# Side-chain replacements in a nanobody against a transcriptional regulator

The target, a transcriptional regulator from an unclassified Candidatus Margulisiibacteriota bacterium (possibly one domain of it): MVISKKNIRIAEVIKALGHAVRFQILAELLKVENDCNVSTIQKILKVPQSALSQHLTLLKNKGFLNSRSYGVERYYFIKDAKIKTYIRNLLAS

The starting nanobody: QVQLVESGGGLVQAGGSLRLSCAASERIDSRYDVGWFRQAPGKEREFVAAILIVFDFTDYADSVKGRFTISRDNNKNTISLQMNSLKPEDTAVYYCAANRGHPGYDYRRGYDHWGQGTQVTVSS

Predicted starting complex, target first:
């Protein structure tokens, strides 16, 4: 049996979105042009910091987010336009 | 690029109210965050309030929570700060600030565009 690379990638996107908090993180990050620091994401979503950190790390490790540091703060953004498009299409329903 | 002008400052007795306005030279759309800061003589500038338009989210310094309200006016070129129950320690120059988002931005400190300030003096 051959599973296409496209379907493997789609399954990974669906798996990452299979948690309400992770989907909400992606929906909020879709709104920004550049990036958003962890403290702002936490205040907007009102999620415990340890849980938020775990979700952000999972999304980064799965290739949906990237991060960068400015001083002592870490900032997150959606990695690429393909992921942004998938999230937009789901929200447009 | 955007220019900001504060107005509405003045002298008021403790317990009184003032409404500050921040007029922008261009429309403040969802890509902007707008903040109010203040600086008393001999002190560092401190965060007062912000509105993050894209998130429909407002935040306040602990010292002003429940007394101050930031809002965007109907014309969307003006951000207001309603200041109630004013205290002598609220005496400062109040600055409006705006940012259209850039890498590493933080709404409590990292603004690119600043007004010239308006004096608020609260007498005891």
């Amino acid at each position: 049996m051959v599973i296409s690379k496209k379907n493997i990638r789609i399954a990974e996107v669906i798996k990452a979105l299979g948690h309400a908090v992770r989907f909400q993180i992606l929906a909020e990050l879709l709104k920004v042009e550049n990036d958003c620091n962890v403290s702002t994401i936490q205040k907007i979503l009102k999620v415990p910091q340890s849980a938020l950190s775990q979700h952000l790390t999972l999304l980064k490790n799965k290739g949906f987010l990237n991060s960068r540091s400015y001083g002592v703060e870490r900032y997150y953004f959606i990695k690429d336009a393909k992921i942004k498009t998938y999230i937009r299409n789901l929200l447009a329903s | 690029q955007v220019q900001l002008v504060e107005s509405g400052g003045g002298l008021v007795q403790a317990g009184g109210s003032l409404r500050l306005s921040c007029a922008a030279s261009e429309r403040i759309d969802s890509r902007y965050d707008v903040g109010w800061f203040r600086q008393a003589p001999g002190k560092e500038r401190e965060f007062v309030a912000a509105i993050l338009i894209v998130f429909d989210f407002t935040d306040y310094a602990d010292s002003v929570k429940g007394r101050f309200t930031i809002s965007r006016d109907n014309n969307k070129n003006t951000i207001s700060l309603q200041m109630n129950s004013l205290k002598p320690e609220d005496t400062a120059v109040y600055y409006c600030a705006a940012n259209r988002g850039h890498p590493g931005y933080d709404y409590r400190r990292g603004y690119d565009h600043w007004g010239q300030g308006t004096q608020v003096t609260v007498s005891s």

Residues are numbered sequentially along each chain, with no antibody numbering scheme. All structures and outcomes here are computed, not measured, and real binding may differ.

The target site combines helical residues (Glu28, Lys31, Thr40, Lys43, Ile44), loop residues (Val32 and Asn34 to Asn37) and strand residues (Tyr70, Glu73, Tyr75). The nanobody's CDR2 lies against the helices, where its Asp59 forms a salt bridge with target Lys43. CDR3 covers the loop, the strands and Thr40, and its Gly104 backbone hydrogen-bonds to target Asp35 and Tyr75. Each round alters the reference, the best design so far, and is compared with it.

## CDR3 by the strands, CDR2 on the helices

Round 1 tries Y105V in CDR3, and the design ranks far lower. Binder Tyr105 only grazes target Asp35 and Tyr75, yet with valine the model finds no reliable pose. Such light contacts hardly explain this; the ring may help shape CDR3.

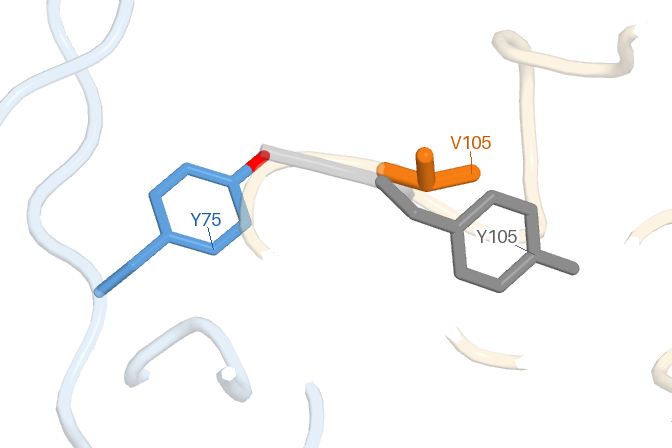
Y105V overlaid on the reference pose near target Tyr75, with the old side chain gray, the new one orange and target residues blue. Each close-up shows one of several predicted models, with close polar atoms joined by dashes; the description keeps to bonds found in a majority of the models.

With V54W in CDR2, round 2 makes the modelled interaction much weaker. Binder Val54 rests against target Lys31, whereas the tryptophan variant cannot be placed with confidence. An indole is probably too bulky here.

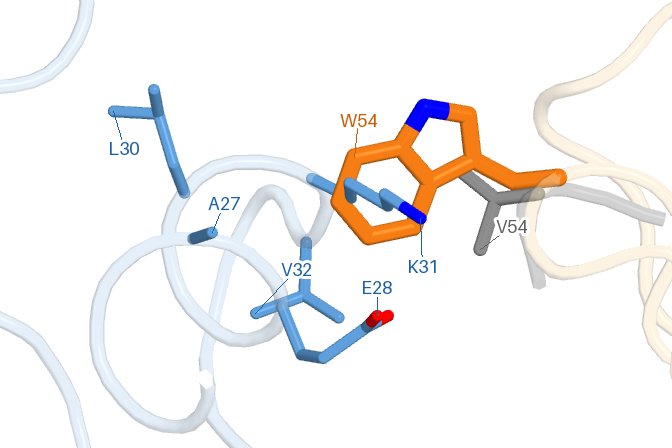
V54W overlaid on the reference pose near target Glu28, Lys31 and Val32.

Round 3, D106I in CDR3, leaves the ranking about level, and the reference stays. Binder Asp106 hydrogen-bonds to target Asn37 but sits near the like-charged Glu73; isoleucine makes no lasting contact. The pose shifts: binder His102 engages target Asn34 and Asp35, Phe55 trades target Lys31 for Cys36, and Pro103 leaves target Asn34 and Tyr70. Gains and losses seem to cancel.

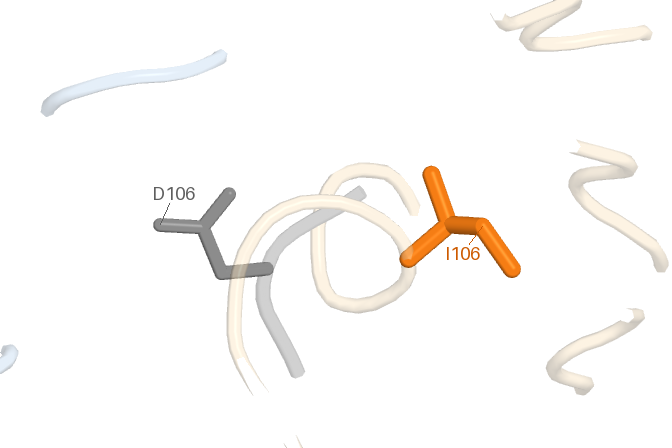
D106I, with the old binder overlaid on the new pose.

F55R in CDR2 ranks far lower in round 4. Binder Phe55 lies among target Val32, Ile44, Glu28 and Lys31, and arginine yields no dependable pose. Despite the nearby glutamate, this patch appears to suit a nonpolar ring better than a charge.

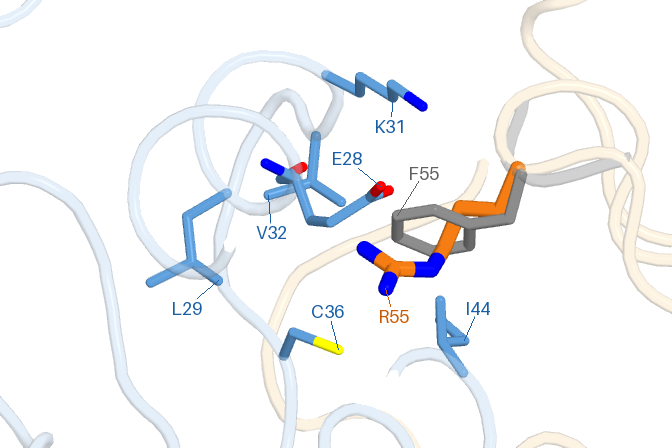
F55R overlaid on the reference pose among target Glu28, Lys31, Val32 and Ile44.

## CDR3 along the target loop and strands

Round 5 introduces G101R, and the modelled interaction gets stronger. Binder Gly101 only brushes target Asn34, while arginine packs against Val32 and hydrogen-bonds to Asn34 through its own backbone. Its long aliphatic stem plausibly covers nonpolar surface that glycine cannot reach. Although binder Pro103 loses target Tyr70, this becomes the reference.

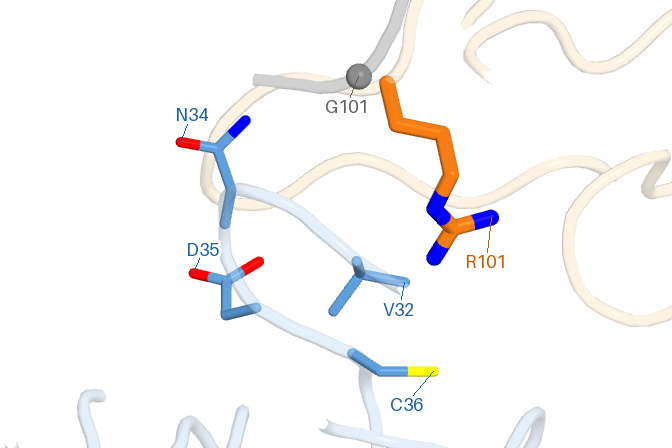
G101R beside target Val32, Asn34, Asp35 and Cys36.

R101F follows in round 6 and ranks far lower. Where binder Arg101 meets target Val32 and Asn34, phenylalanine leaves the complex without a trustworthy pose. Hydrophobic bulk alone seems insufficient, perhaps because a rigid ring cannot follow this largely polar loop.

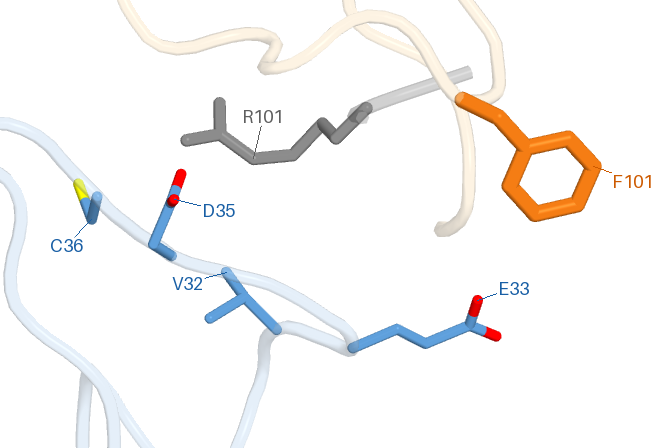
R101F overlaid on the reference pose near target Val32, Glu33 and Asp35.

In round 7, Y105F+R109K ranks higher and becomes the reference. Binder Phe105 still skims target Asp35 and Tyr75, dropping tyrosine's faint contact with Asn37. Binder Arg109 has a salt bridge to target Glu73, which lysine does not keep. These contacts do not explain the gain, and neither replacement can be credited alone.

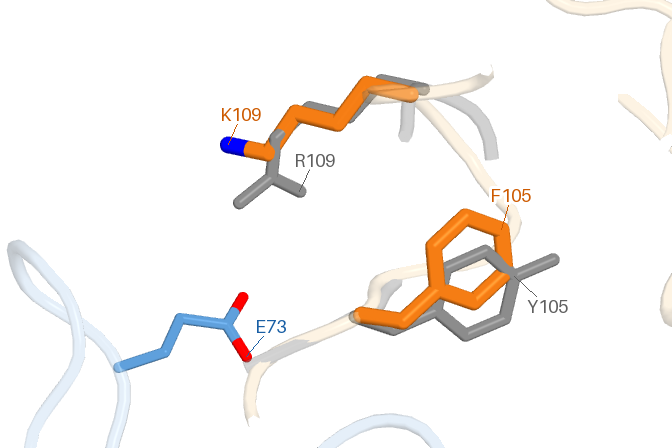
Y105F+R109K, with target Glu73.

Round 8 pairs P103F+F105Y, and the modelled interaction gets much weaker. Binder Phe103 keeps proline's contact with target Asn34 and adds Asp35 and Arg68, while the restored Tyr105 touches the same residues as Phe105. More contact is not necessarily better. Losing proline's backbone restraint may be costly, but the two effects cannot be separated.

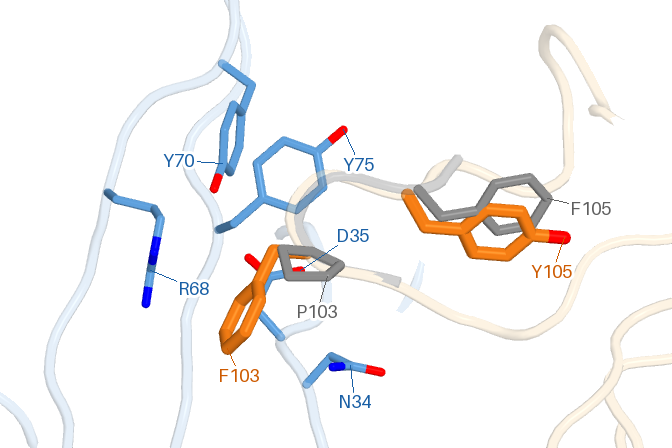
P103F+F105Y near target Asn34, Asp35, Arg68 and Tyr75.

## CDR2 at target Lys43 and Ile44

The replacement in round 9 is F57D, which ranks far lower. Binder Phe57 packs against target Lys43 and Ile44; with aspartate, no convincing pose emerges. A carboxylate might in principle pair with the lysine, but it offers little to cover the isoleucine.

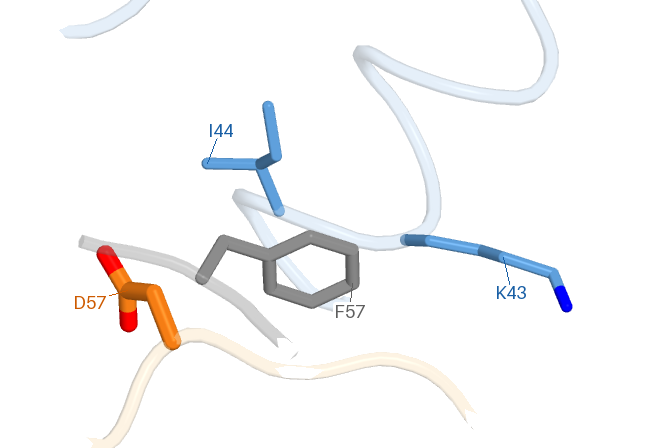
F57D overlaid on the reference pose at target Lys43 and Ile44.

F57H, in round 10, also ranks lower, though less drastically. Histidine keeps the packing on target Ile44 but exchanges packing on Lys43 for a hydrogen bond to its backbone. Binder Lys65 also comes near that like-charged lysine. A ring seems to preserve part of the fit, with the larger, less polar one preferred.

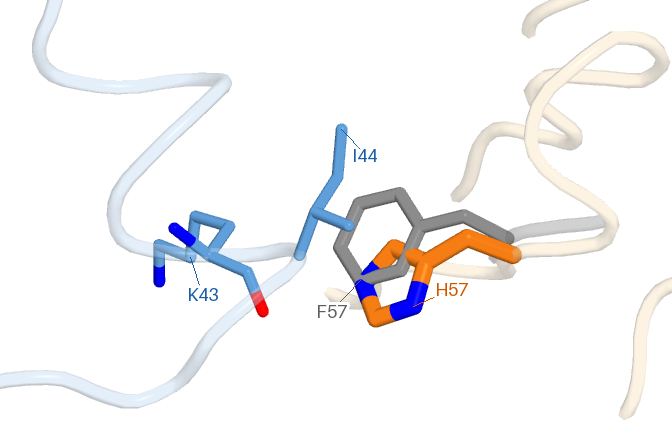
F57H at target Lys43 and Ile44.

## Both CDRs around the target loop

Round 11 makes R101N, and the modelled interaction becomes much weaker. In this reference, binder Arg101 packs on target Val32; asparagine loses that and shows a backbone hydrogen bond to Asn34 instead. It is probably too short to do arginine's job.

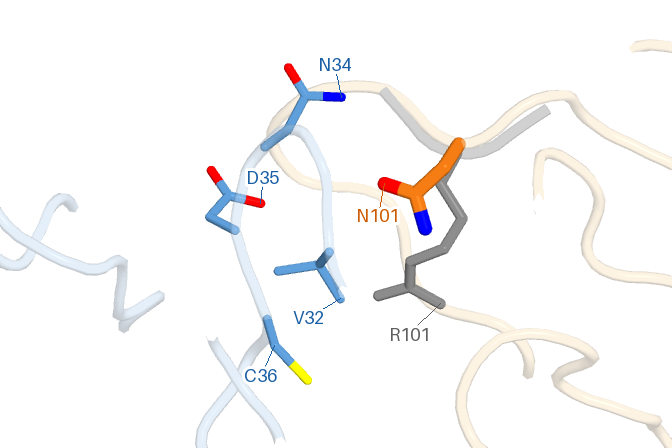
R101N beside target Val32, Asn34, Asp35 and Cys36.

V54W returns in round 12 and again ranks far lower. Binder Val54's contact with target Lys31 gives way to an uncertain pose, so the altered CDR3 does not appear to make tryptophan any easier to accommodate.

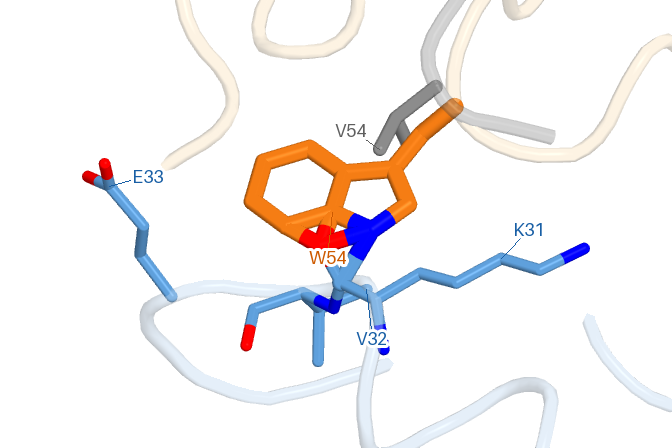
V54W near target Lys31, Val32 and Glu33.

Round 13 repeats D106I, which this time ranks far lower. Isoleucine removes the like-charge pairing with target Glu73 but finds no stable partner. Binder Val54 gains target Val32, while binder Gly104 loses its backbone hydrogen bond to Asp35. That loss may be the cost, and the contrast with round 3 suggests that the effect depends on the surrounding sequence.

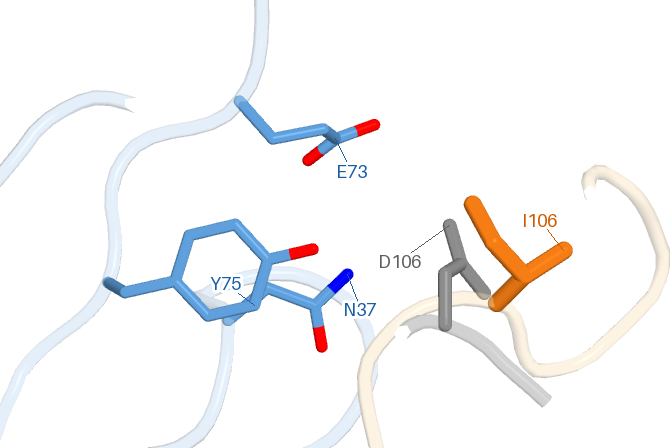
D106I near target Asn37, Glu73 and Tyr75.

With F55L+R101N in round 14, the modelled interaction is much weaker. Binder Phe55 packs on target Glu28, Lys31, Val32, Cys36 and Ile44, and Arg101 on Val32, but the variant has no well-defined pose. Since R101N is already damaging alone, this says little about leucine.

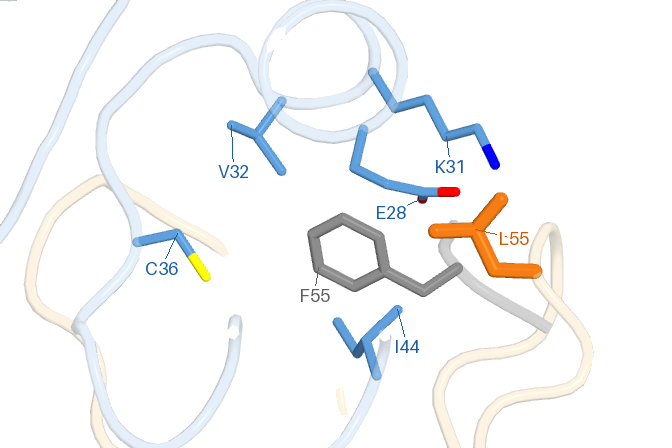
F55L overlaid on the reference pose among target Glu28, Val32, Cys36 and Ile44.

## CDR3 from target Tyr75 to Thr40 and the loop

F105W ranks higher in round 15 and is carried forward. Like phenylalanine, binder Trp105 only grazes target Asp35 and Tyr75, adding a light touch on Asn37. That scarcely accounts for the gain, though a large ring supporting CDR3 would fit the valine result too.

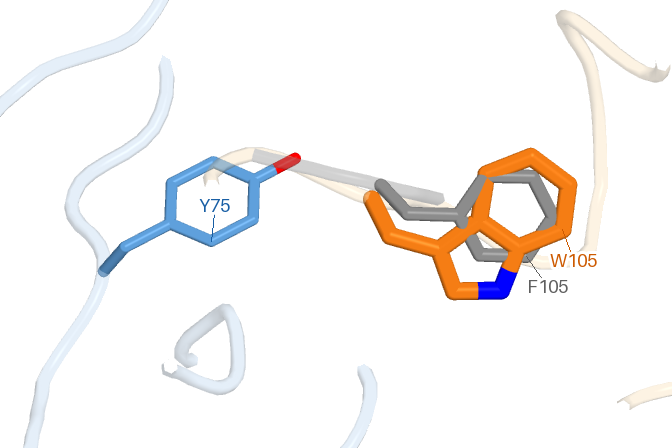
F105W beside target Tyr75.

Round 16 tests Y107V, and the modelled interaction gets far weaker. Binder Tyr107 lies against target Thr40, and valine gives no reliable placement. The short, branched side chain presumably cannot replace the ring's reach and surface.

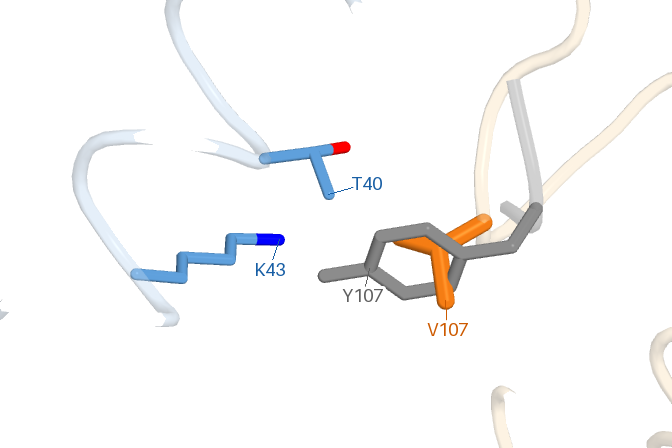
Y107V overlaid on the reference pose near target Thr40 and Lys43.

Reverting with R101G in round 17 ranks far lower. Here binder Arg101 packs on target Val32 and hydrogen-bonds to the Asp35 backbone. Glycine offers only a backbone hydrogen bond to Asn34, and binder Asp106 regains its bond to target Asn37. Neither appears to make up for the missing side chain.

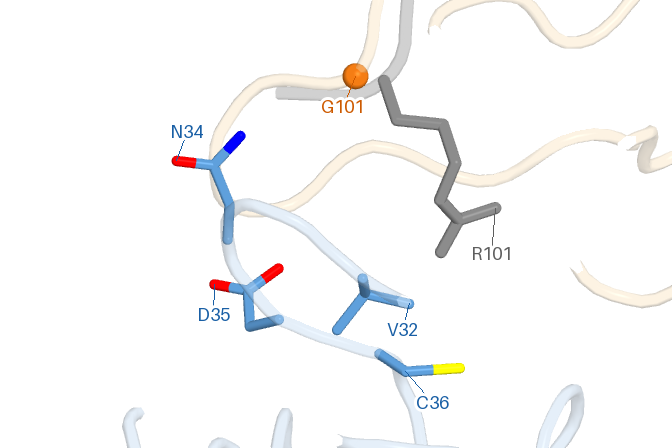
R101G beside target Val32, Asn34, Asp35 and Cys36.

In round 18, D106E leaves the modelled interaction essentially unchanged, and the reference stands. Glutamate adds a hydrogen bond to target Asn37 but, like aspartate, remains near Glu73. The extra bond brings no evident benefit.

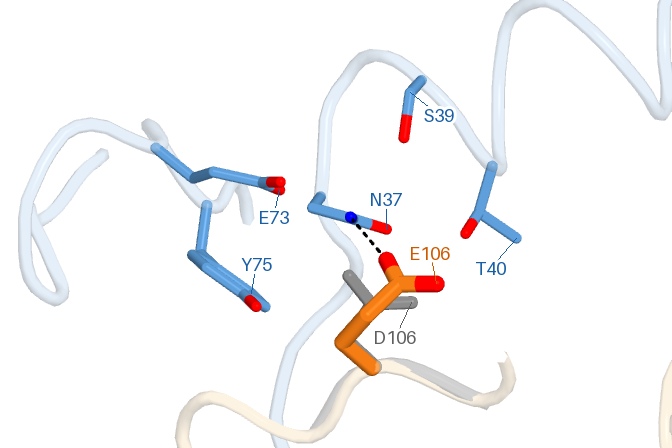
D106E near target Asn37, Thr40, Glu73 and Tyr75.

## What the target wants from a binder

The best design is the one from round 15, carrying G101R+Y105W+R109K relative to the start. It ranks far higher than the starting nanobody, and its interface is predicted with confidence.

Final sequence: QVQLVESGGGLVQAGGSLRLSCAASERIDSRYDVGWFRQAPGKEREFVAAILIVFDFTDYADSVKGRFTISRDNNKNTISLQMNSLKPEDTAVYYCAANRRHPGWDYRKGYDHWGQGTQVTVSS

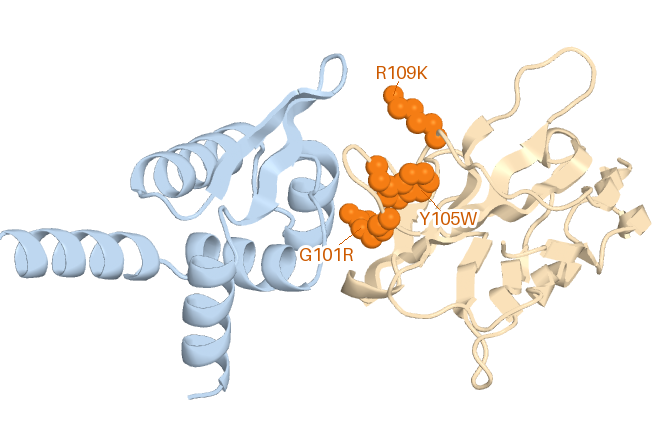
The final complex, with the target pale blue, the binder pale orange and side chains that differ from the start as orange spheres.

On the helices, the predictions favor nonpolar packing from CDR2: compact Val54 on target Lys31, Phe55 among target Glu28, Val32, Cys36 and Ile44, and Phe57 over target Lys43 and Ile44. They disfavor tryptophan at binder position 54, arginine at 55, and aspartate or, less severely, histidine at 57.

In CDR3 they favor a long, flexible Arg101 that covers target Val32 and bonds to the loop backbone; glycine, asparagine and phenylalanine all rank lower. They also favor aromatic rings at binder position 105, with tryptophan best, and at 107 against target Thr40. Valine suits neither place. Binder position 106 accepts either acid despite target Glu73, whereas isoleucine is risky.

The final model retains binder Pro103 on target Asn34, the Gly104 backbone bonds to target Asp35 and Tyr75, and the Asp59 salt bridge to target Lys43, although none of these residues is replaced on its own. Lys109 likewise has no separate test. Overall, the predictions favor well-fitted packing and a preserved CDR3 shape over simply adding contacts or complementary charges.